Design review of a minibinder against a Pseudomonas Tsi6 domain-containing protein

The target was a Tsi6 domain-containing protein from Pseudomonas, possibly one domain of it. Its site comprised a loop and the helices on either side.

Target sequence: MLSDSLRNVNQQIEKTIAAIRDKCIASDEVVVADYLKRYEASLALIGTGSKQKLEASLKGLLNCTRGYLETTSHYDQKFLGEMCETERLIKQLLKDKLL

Starting binder, 94 residues: MSAVERAVRAIREIVEENGPWQLEMLKAFVEADSREEVRARIRAVARKALAKLGDELIEIIVEHEYDYFTEFLRRNGFTKEEVREAVRILRAEQ

Structure prediction before any mutation:
């Protein structure tokens, strides 16, 4: 059974995947495809993987928004907002050790 | 072609590529002379345009935009005065 915090992260990851997929349809950026791959891998680990593998996978998402914003001036995109919210929830989950 | 006309074209390309808020960001960049005042003006624009992002990401945008527009001026050989006039022209077209 997932904790409330982990359930919230799961739901936000699903929202973010949908937004990243929309971005992939709109553009051919390799980095966006890499974000999708990382997000899907993390989603697959929730509830079925080891805590250590899940933790490592979630930590791998934490710099995606920053990384994108350092390479572009196109800031007002939905997938960036969703990634930002995912990262906020992951940081809180890890800080509170609720994994 | 005059420097101002070249700046108008270069700025149109930036706005087309990055979105309409880039005109306000560039305006903020050219209206002040000190690094700290420029950054403060860019931050104000970013907070208006990108309210969903938290302060940490806003600061990343401020540093990126500062560097981006510094390089834009250097690469094209534009002065701030030339770009200020180009921005005035482009804002009047909207």
């Amino acid at each position: 059974m997932l904790s409330d915090s982990l359930r919230n992260v799961n739901q936000q990851i699903e929202k973010t995947i949908a937004a990243i997929r929309d971005k992939c349809i709109a553009s051919d950026e390799v980095v966006v495809a890499d974000y999708l791959k990382r997000y899907e891998a993390s989603l697959a680990l929730i509830g079925t993987g080891s805590k250590q593998k899940l933790e490592a996978s979630l930590k791998g998402l934490l710099n995606c928004t920053r990384g994108y914003l350092e390479t572009t001036s196109h800031y007002d995109q939905k997938f960036l907002g969703e990634m930002c919210e995912t990262e906020r929830l992951i940081k809180q989950l890890l800080k509170d050790k609720l994994l | 072609m005059s420097a101002v006309e070249r700046a108008v074209r270069a700025i149109r390309e930036i706005v087309e590529e990055n979105g309409p808020w880039q005109l306000e960001m560039l305006k903020a960049f050219v209206e002040a002379d000190s690094r700290e005042e420029v950054r403060a003006r860019i931050r104000a624009v970013a907070r208006k345009a990108l309210a969903k992002l938290g302060d940490e990401l806003i600061e990343i945008i401020v540093e990126h935009e500062y560097d981006y527009f510094t390089e834009f001026l250097r690469r094209n050989g534009f002065t701030k005065e030339e770009v200020r006039e180009a921005v005035r022209i482009l804002r009047a077209e909207q």

The structures and outcomes described here are computed predictions that have not been checked by experiment.

The binder's fourth helix supplied most of the starting interface. Its L57, I60 and I61 gathered around target L69, H64 and E65 hydrogen-bonded to the target loop around S73, and E56 formed a salt bridge with target K91. Each variant was built on and compared with the incumbent, the best design up to that point.

Variant 1. N18→R with R47→E was called worse for predicted binding. Binder N18, in the first helix, had rested against target S73, while R47, in the third, had no steady contact. The variant could not be placed reliably on the target, leaving the cause open.

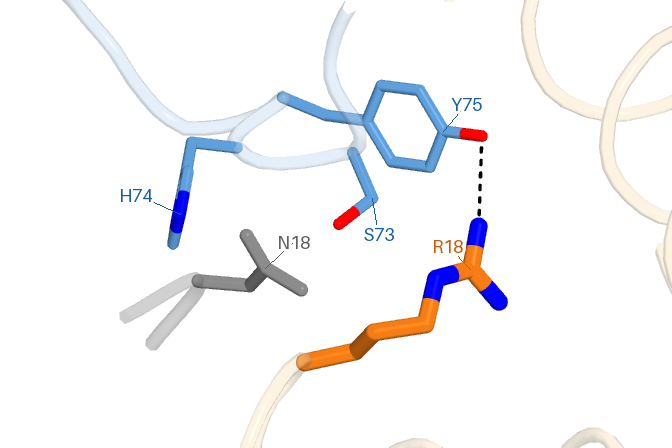
N18→R near target S73, H74 and Y75, with the old side chain gray, the new one orange and target residues blue. Here and below, any dashes link polar atoms that lie close in one sampled model; the text counts only contacts that most of the models share.

Variant 2. For N18→R with Y66→I, the predicted verdict was an impaired binder. Binder Y66 had no lasting target contact, and again no dependable complex emerged. Suspicion fell on the shared arginine, much longer than asparagine, though it was not tested alone.

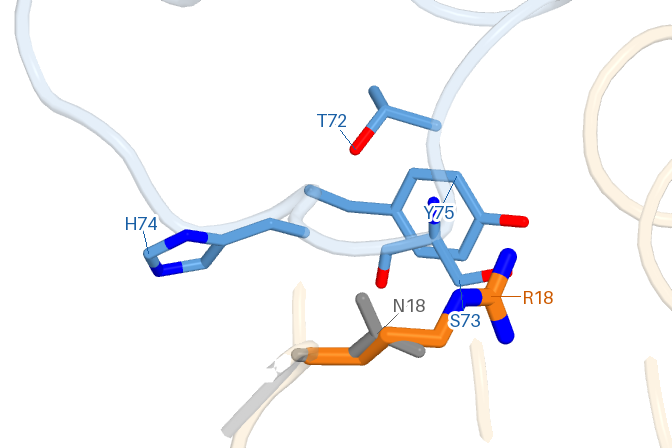
N18→R overlaid on the earlier pose, with target T72 to Y75.

Variant 3. W21→K with H64→D appeared to impair predicted binding severely. Binder W21 had only grazed target D76, but H64 had hydrogen-bonded to target S73 and the backbone of E70 and T72. The new placement was uncertain; a short, negative aspartate may have suited those backbone carbonyls poorly.

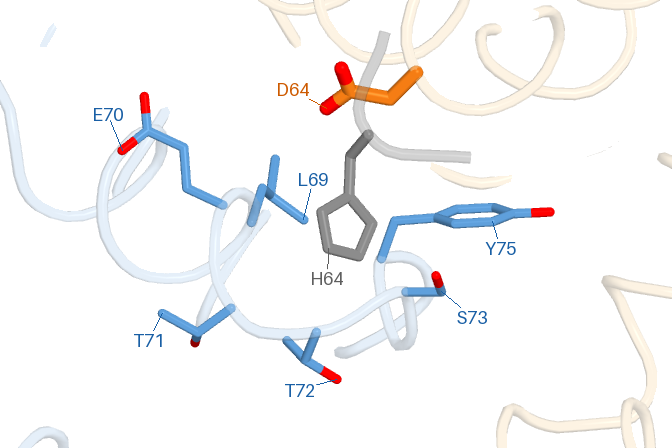
H64→D with target L69 to S73 and Y75.

Variant 4. In the presence of M25→L and E56→D, modelled binding appeared greatly diminished. Binder M25, in the second helix, had brushed target Y75, and E56 had paired with target K91. Both edits were conservative, and without a trustworthy structure the contacts did not explain so large a loss.

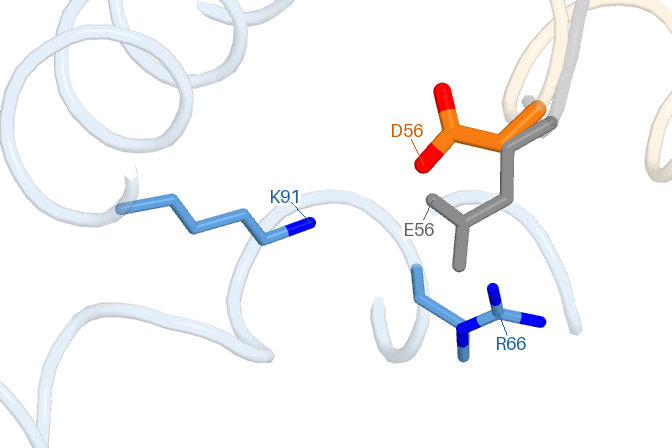
E56→D with target R66 and K91.

Variant 5. In terms of predicted binding, N18→R, M25→L and A51→V were a large step backward from the incumbent. Binder A51 sat in a loop without steady target contact, and the other edits had both appeared in earlier losses. No clear binding mode emerged to separate their effects.

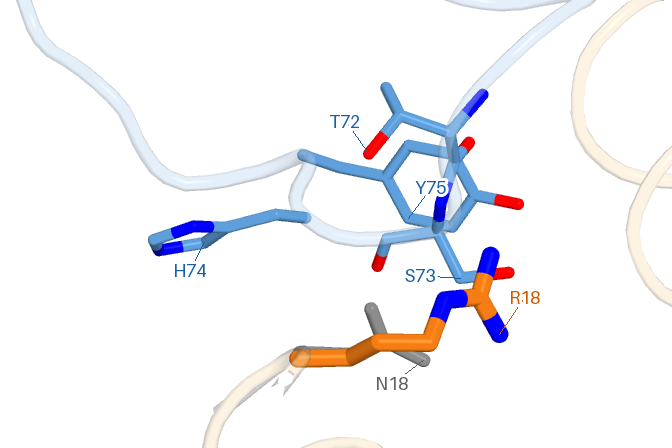
N18→R superimposed on the earlier pose, with target T72 to Y75.

Variant 6. The affinity prediction for M25→L, L53→N and E56→D was a steep decline from the incumbent. Binder loop residue L53 had lain against target C84. A polar asparagine plausibly suited that nonpolar contact less well, but the complex was unresolved, and the other two edits had already fared badly without it.

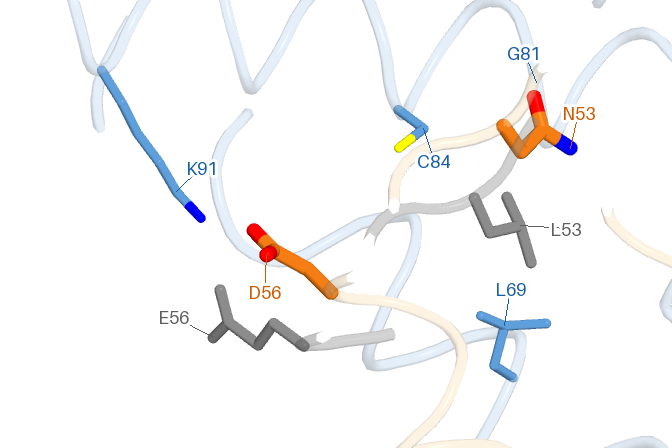
L53→N and E56→D overlaid on the earlier pose, with target L69, G81, C84 and K91.

Variant 7. N18→Y, Q22→S and E65→D were called far worse for predicted binding. All three original residues had met target S73, Q22 and E65 through hydrogen bonds, and E65 had also bonded to target Y75. The shorter serine and aspartate may have fallen out of reach, though no reliable structure showed this.

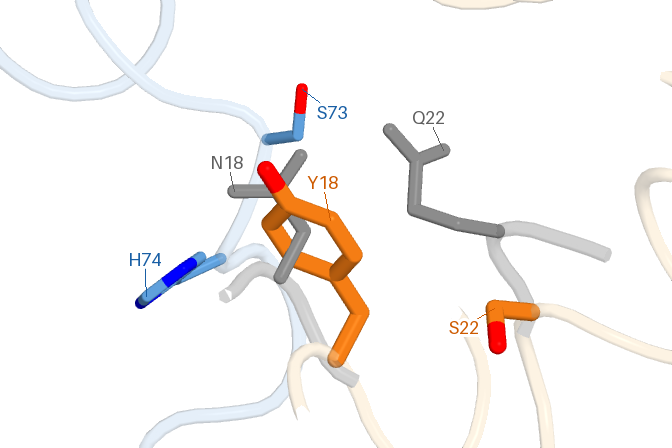
N18→Y and Q22→S with target S73 and H74.

Variant 8. For L57→I with I60→Q, the predicted verdict was a badly impaired binder. Both original residues had pressed against target R66 and L69, and L57 had also reached target T65 and C84. The variant found no convincing placement, perhaps because altered branching and added polarity disturbed this hydrophobic patch.

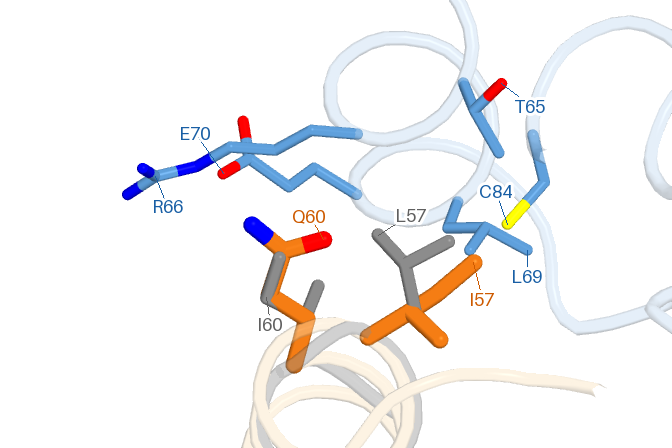
L57→I and I60→Q overlaid on the earlier pose, with target T65, R66, L69, E70 and C84.

Variant 9. I61→V with Y68→H appeared to improve predicted binding. In the fourth helix, the smaller V61 kept contact with target L69 and Y75, while H68 hydrogen-bonded to target S73, which tyrosine had only skimmed. That bond may have outweighed the lost contact between binder L50 and target D76, although neither edit was isolated. Both were carried forward.

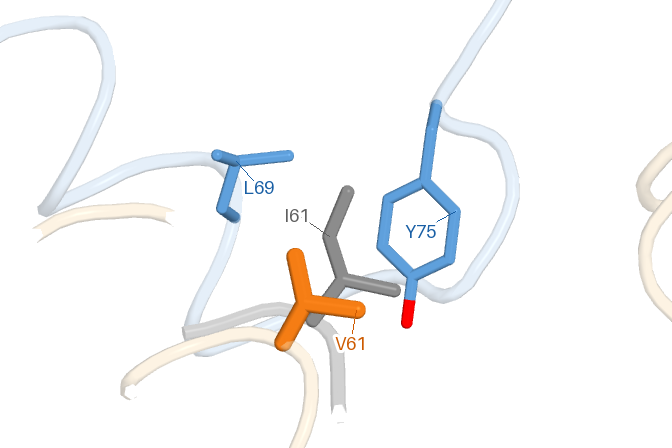
I61→V with target L69 and Y75.

Variant 10. With Q22→H and E65→I present, modelled binding appeared sharply diminished. Binder Q22 was by then a marginal contact, whereas E65 still hydrogen-bonded to target S73 and Y75. An isoleucine side chain cannot make those bonds, a likely cost, though the new geometry was uncertain.

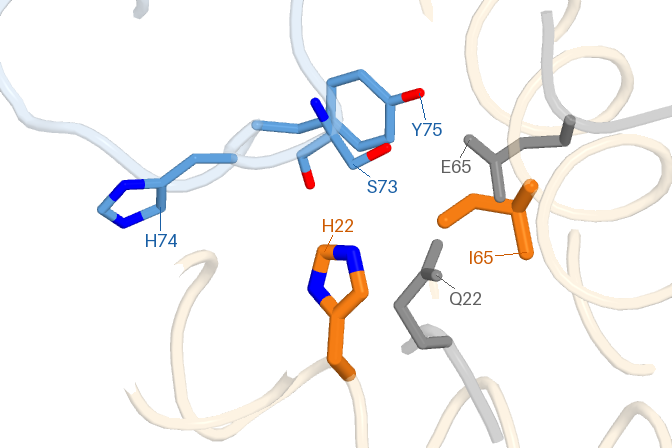
E65→I and Q22→H with target S73, H74 and Y75.

Variant 11. For predicted binding, N18→M, L50→A and E65→Q were a long step backward. Alanine shortened the binder loop side chain that had leaned on target Y75, glutamine removed a charge beside that ring, and methionine replaced an amide near target S73. With no dependable complex, any could have contributed.

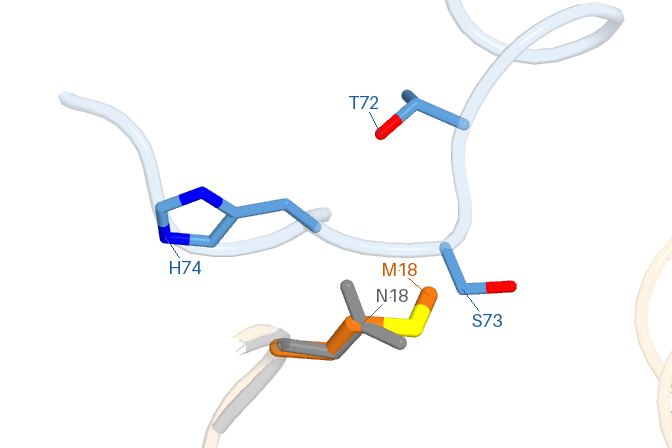
N18→M overlaid on the earlier pose, with target T72, S73 and H74.

Variant 12. Computed affinity with L53→V, I60→W and E65→M fell far below the incumbent's. The binder could not be positioned with confidence. Valine offered less reach toward target C84, tryptophan may have crowded target R66, L69 and E70, and methionine lacked the carboxylate that had bonded to the target loop.

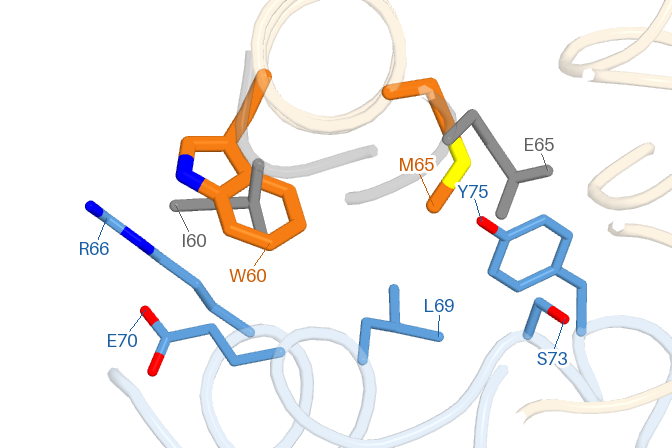
I60→W and E65→M with target R66, L69, E70, S73 and Y75.

Variant 13. I60→K with E65→Y was called far worse for predicted binding. Lysine would bring positive charge near target R66, and tyrosine a bulky ring where glutamate had bonded to target S73 and Y75. Either might have hurt, but the arrangement remained undetermined.

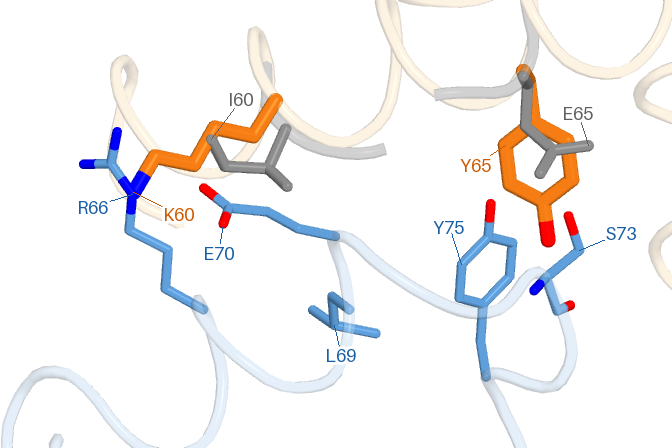
E65→Y and I60→K overlaid on the earlier pose, with target R66, L69, E70, S73 and Y75.

Variant 14. For L53→W, E56→D and V61→I, the predicted verdict was an improved binder. Where leucine had met only target C84, the broad W53 ring also covered T65, L69, L80 and G81, a plausible source of the gain. Binder D56 stayed marginal to target K91, and the restored I61 kept valine's partners. Binder W21 settled against target Y75 and D76, while E65 gained packing with target S73 but lost its hydrogen bond to Y75. All three edits were carried forward.

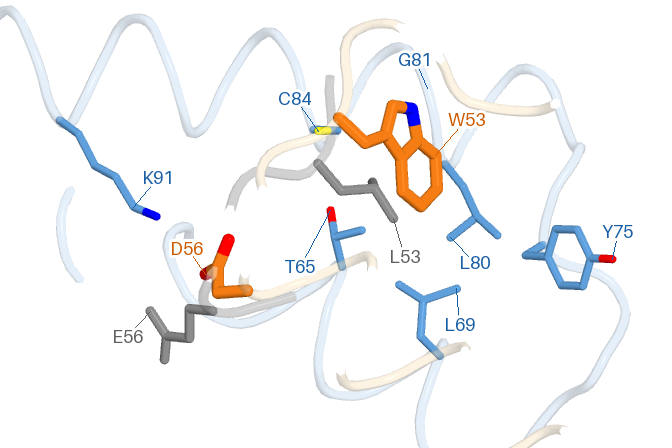
L53→W and E56→D with target T65, L69, Y75, L80, G81, C84 and K91.

Variant 15. N18→R, W21→K and H64→D appeared to impair predicted binding severely. The edits removed the binder ring lying against target Y75 and D76 and the histidine bonded to the target backbone. No credible placement resulted, so arginine did not rescue the pair from variant 3.

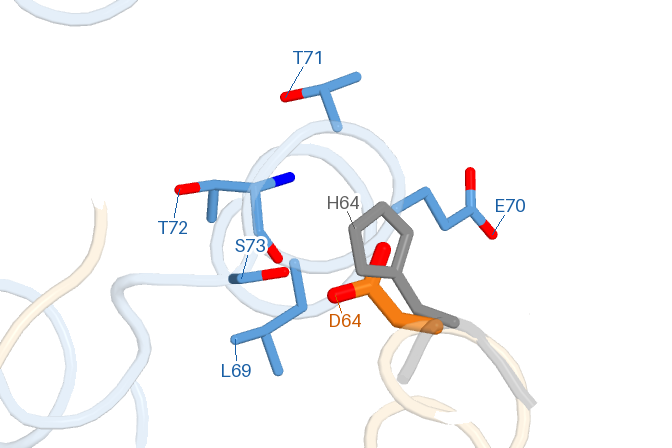
H64→D overlaid on the earlier pose, with target L69 to S73.

Variant 16. In the presence of E17→Y, G19→L and L50→E, modelled binding appeared greatly diminished. Binder Y17 reached target H74, L19 found no steady partner, and E50 only grazed target Y75 and D76. Binder M25 and W21 lost their packing with target Y75 and D76, respectively. Replacing leucine with an acid near target D76 may have cost more than new hydrogen bonds from binder N18 and Q22 to target S73 returned.

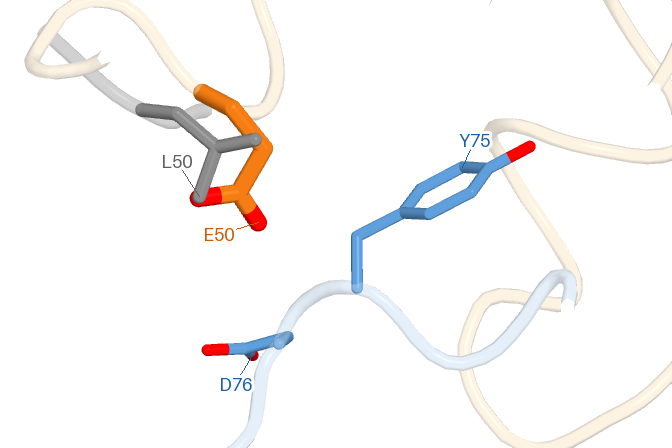
L50→E with target Y75 and D76.

Variant 17. In terms of predicted binding, N18→R with H64→T was an improvement over the incumbent. The binder shifted, and R18 took over much of the histidine's role, lying along target T71 and T72 and hydrogen-bonding to the backbone of L69 and E70. Its own backbone bonded to target S73. Binder T64 hydrogen-bonded to target R66 and touched L69 and E70, while W53 left target T65 and L69. Small, neutral threonine probably made room for arginine, which had previously lost alongside histidine or aspartate at binder position 64. Both edits were carried forward.

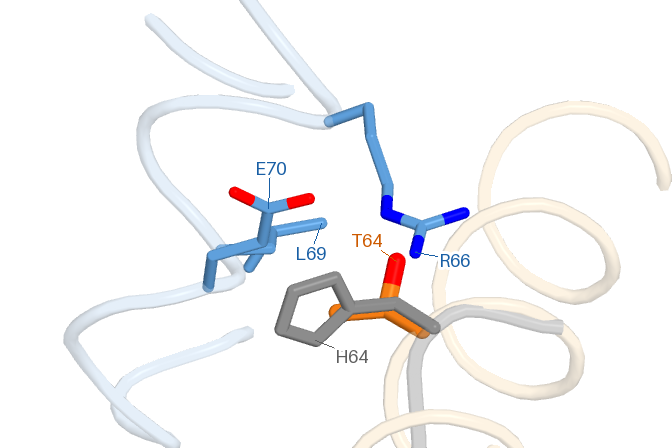
H64→T with target R66, L69 and E70, the old binder overlaid on the new pose.

Variant 18. The affinity prediction for P20→Y with W21→S was a steep decline. Binder loop residue P20 had rested on target H74, whereas tyrosine made no steady contact. S21 hydrogen-bonded to target S73 but gave up tryptophan's packing against Y75, and binder A51 lost its backbone bond to target D76. Poorer coverage of the target's rings was a likely cause.

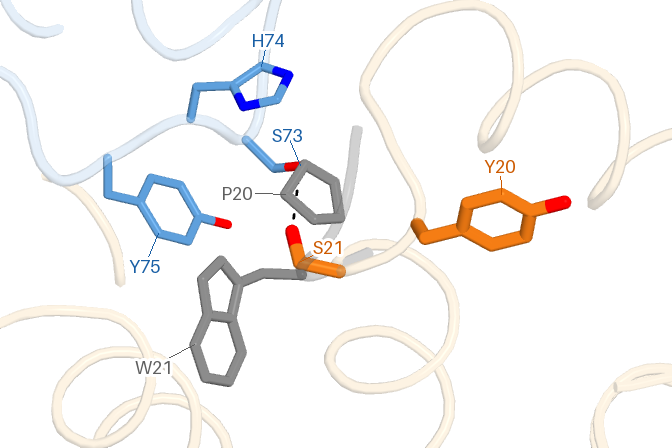
W21→S and P20→Y with target S73, H74 and Y75.

Variant 19. E17→H, R18→Y and G19→T were called far worse for predicted binding. Binder H17 had no steady partner, and Y18 merely lay against target S73, without arginine's hydrogen bonds. T19 met target H74 but lost glycine's backbone bond to S73, while binder A49 and A51 lost their hold on target Y75 and D76. Dismantling this network probably explained the decline.

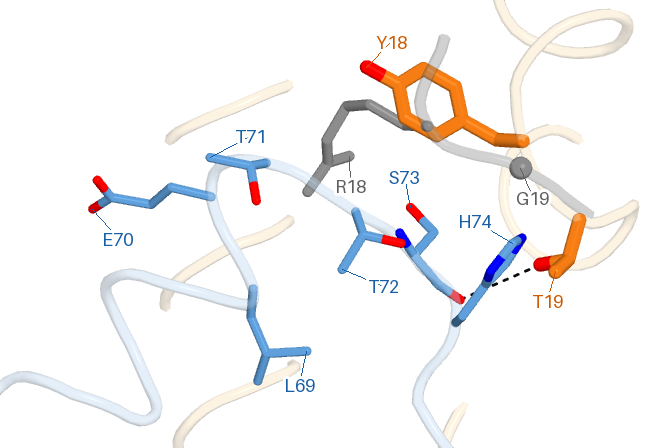
R18→Y and G19→T with target L69 to H74.

The best design was variant 17, predicted to bind far better than the start, with a confidently modelled interface. It carried N18→R, L53→W, E56→D, H64→T and Y68→H.

Final sequence: MSAVERAVRAIREIVEERGPWQLEMLKAFVEADSREEVRARIRAVARKALAKWGDDLIEIIVETEYDHFTEFLRRNGFTKEEVREAVRILRAEQ

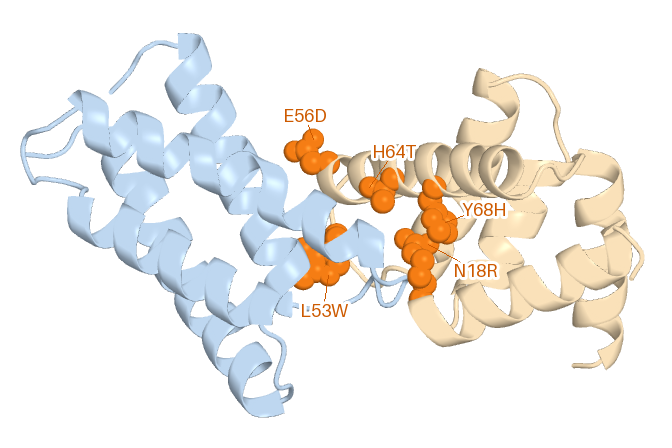
The final complex, with the target pale blue, the binder pale orange and side chains differing from the start as orange spheres.

The predictions favor a binder that hydrogen-bonds along target L69 to S73 and surrounds target Y75 with nonpolar side chains. For the first task they favor binder R18 paired with a small, neutral T64, followed by G19 and P20 against the target loop. For the second they favor binder W21, M25, A49, L50 and isoleucine or valine at 61, with E65 adding a hydrogen bond.

Along the target helices, they favor hydrophobic binder W53, L57 and I60 near target G81 and C84, and acidic binder D56 and D67 opposite target R88 and R66, respectively. Binder H68 was retained but was not among the final contacts.

The predictions argue against replacing binder E65, placing aspartate at 64, putting polar or charged residues at 21, 50 or 60, and using R18 while H64 remains. These cautions all rest on combined edits, and context mattered: N18→R and E56→D each appeared in losing variants before joining the best one.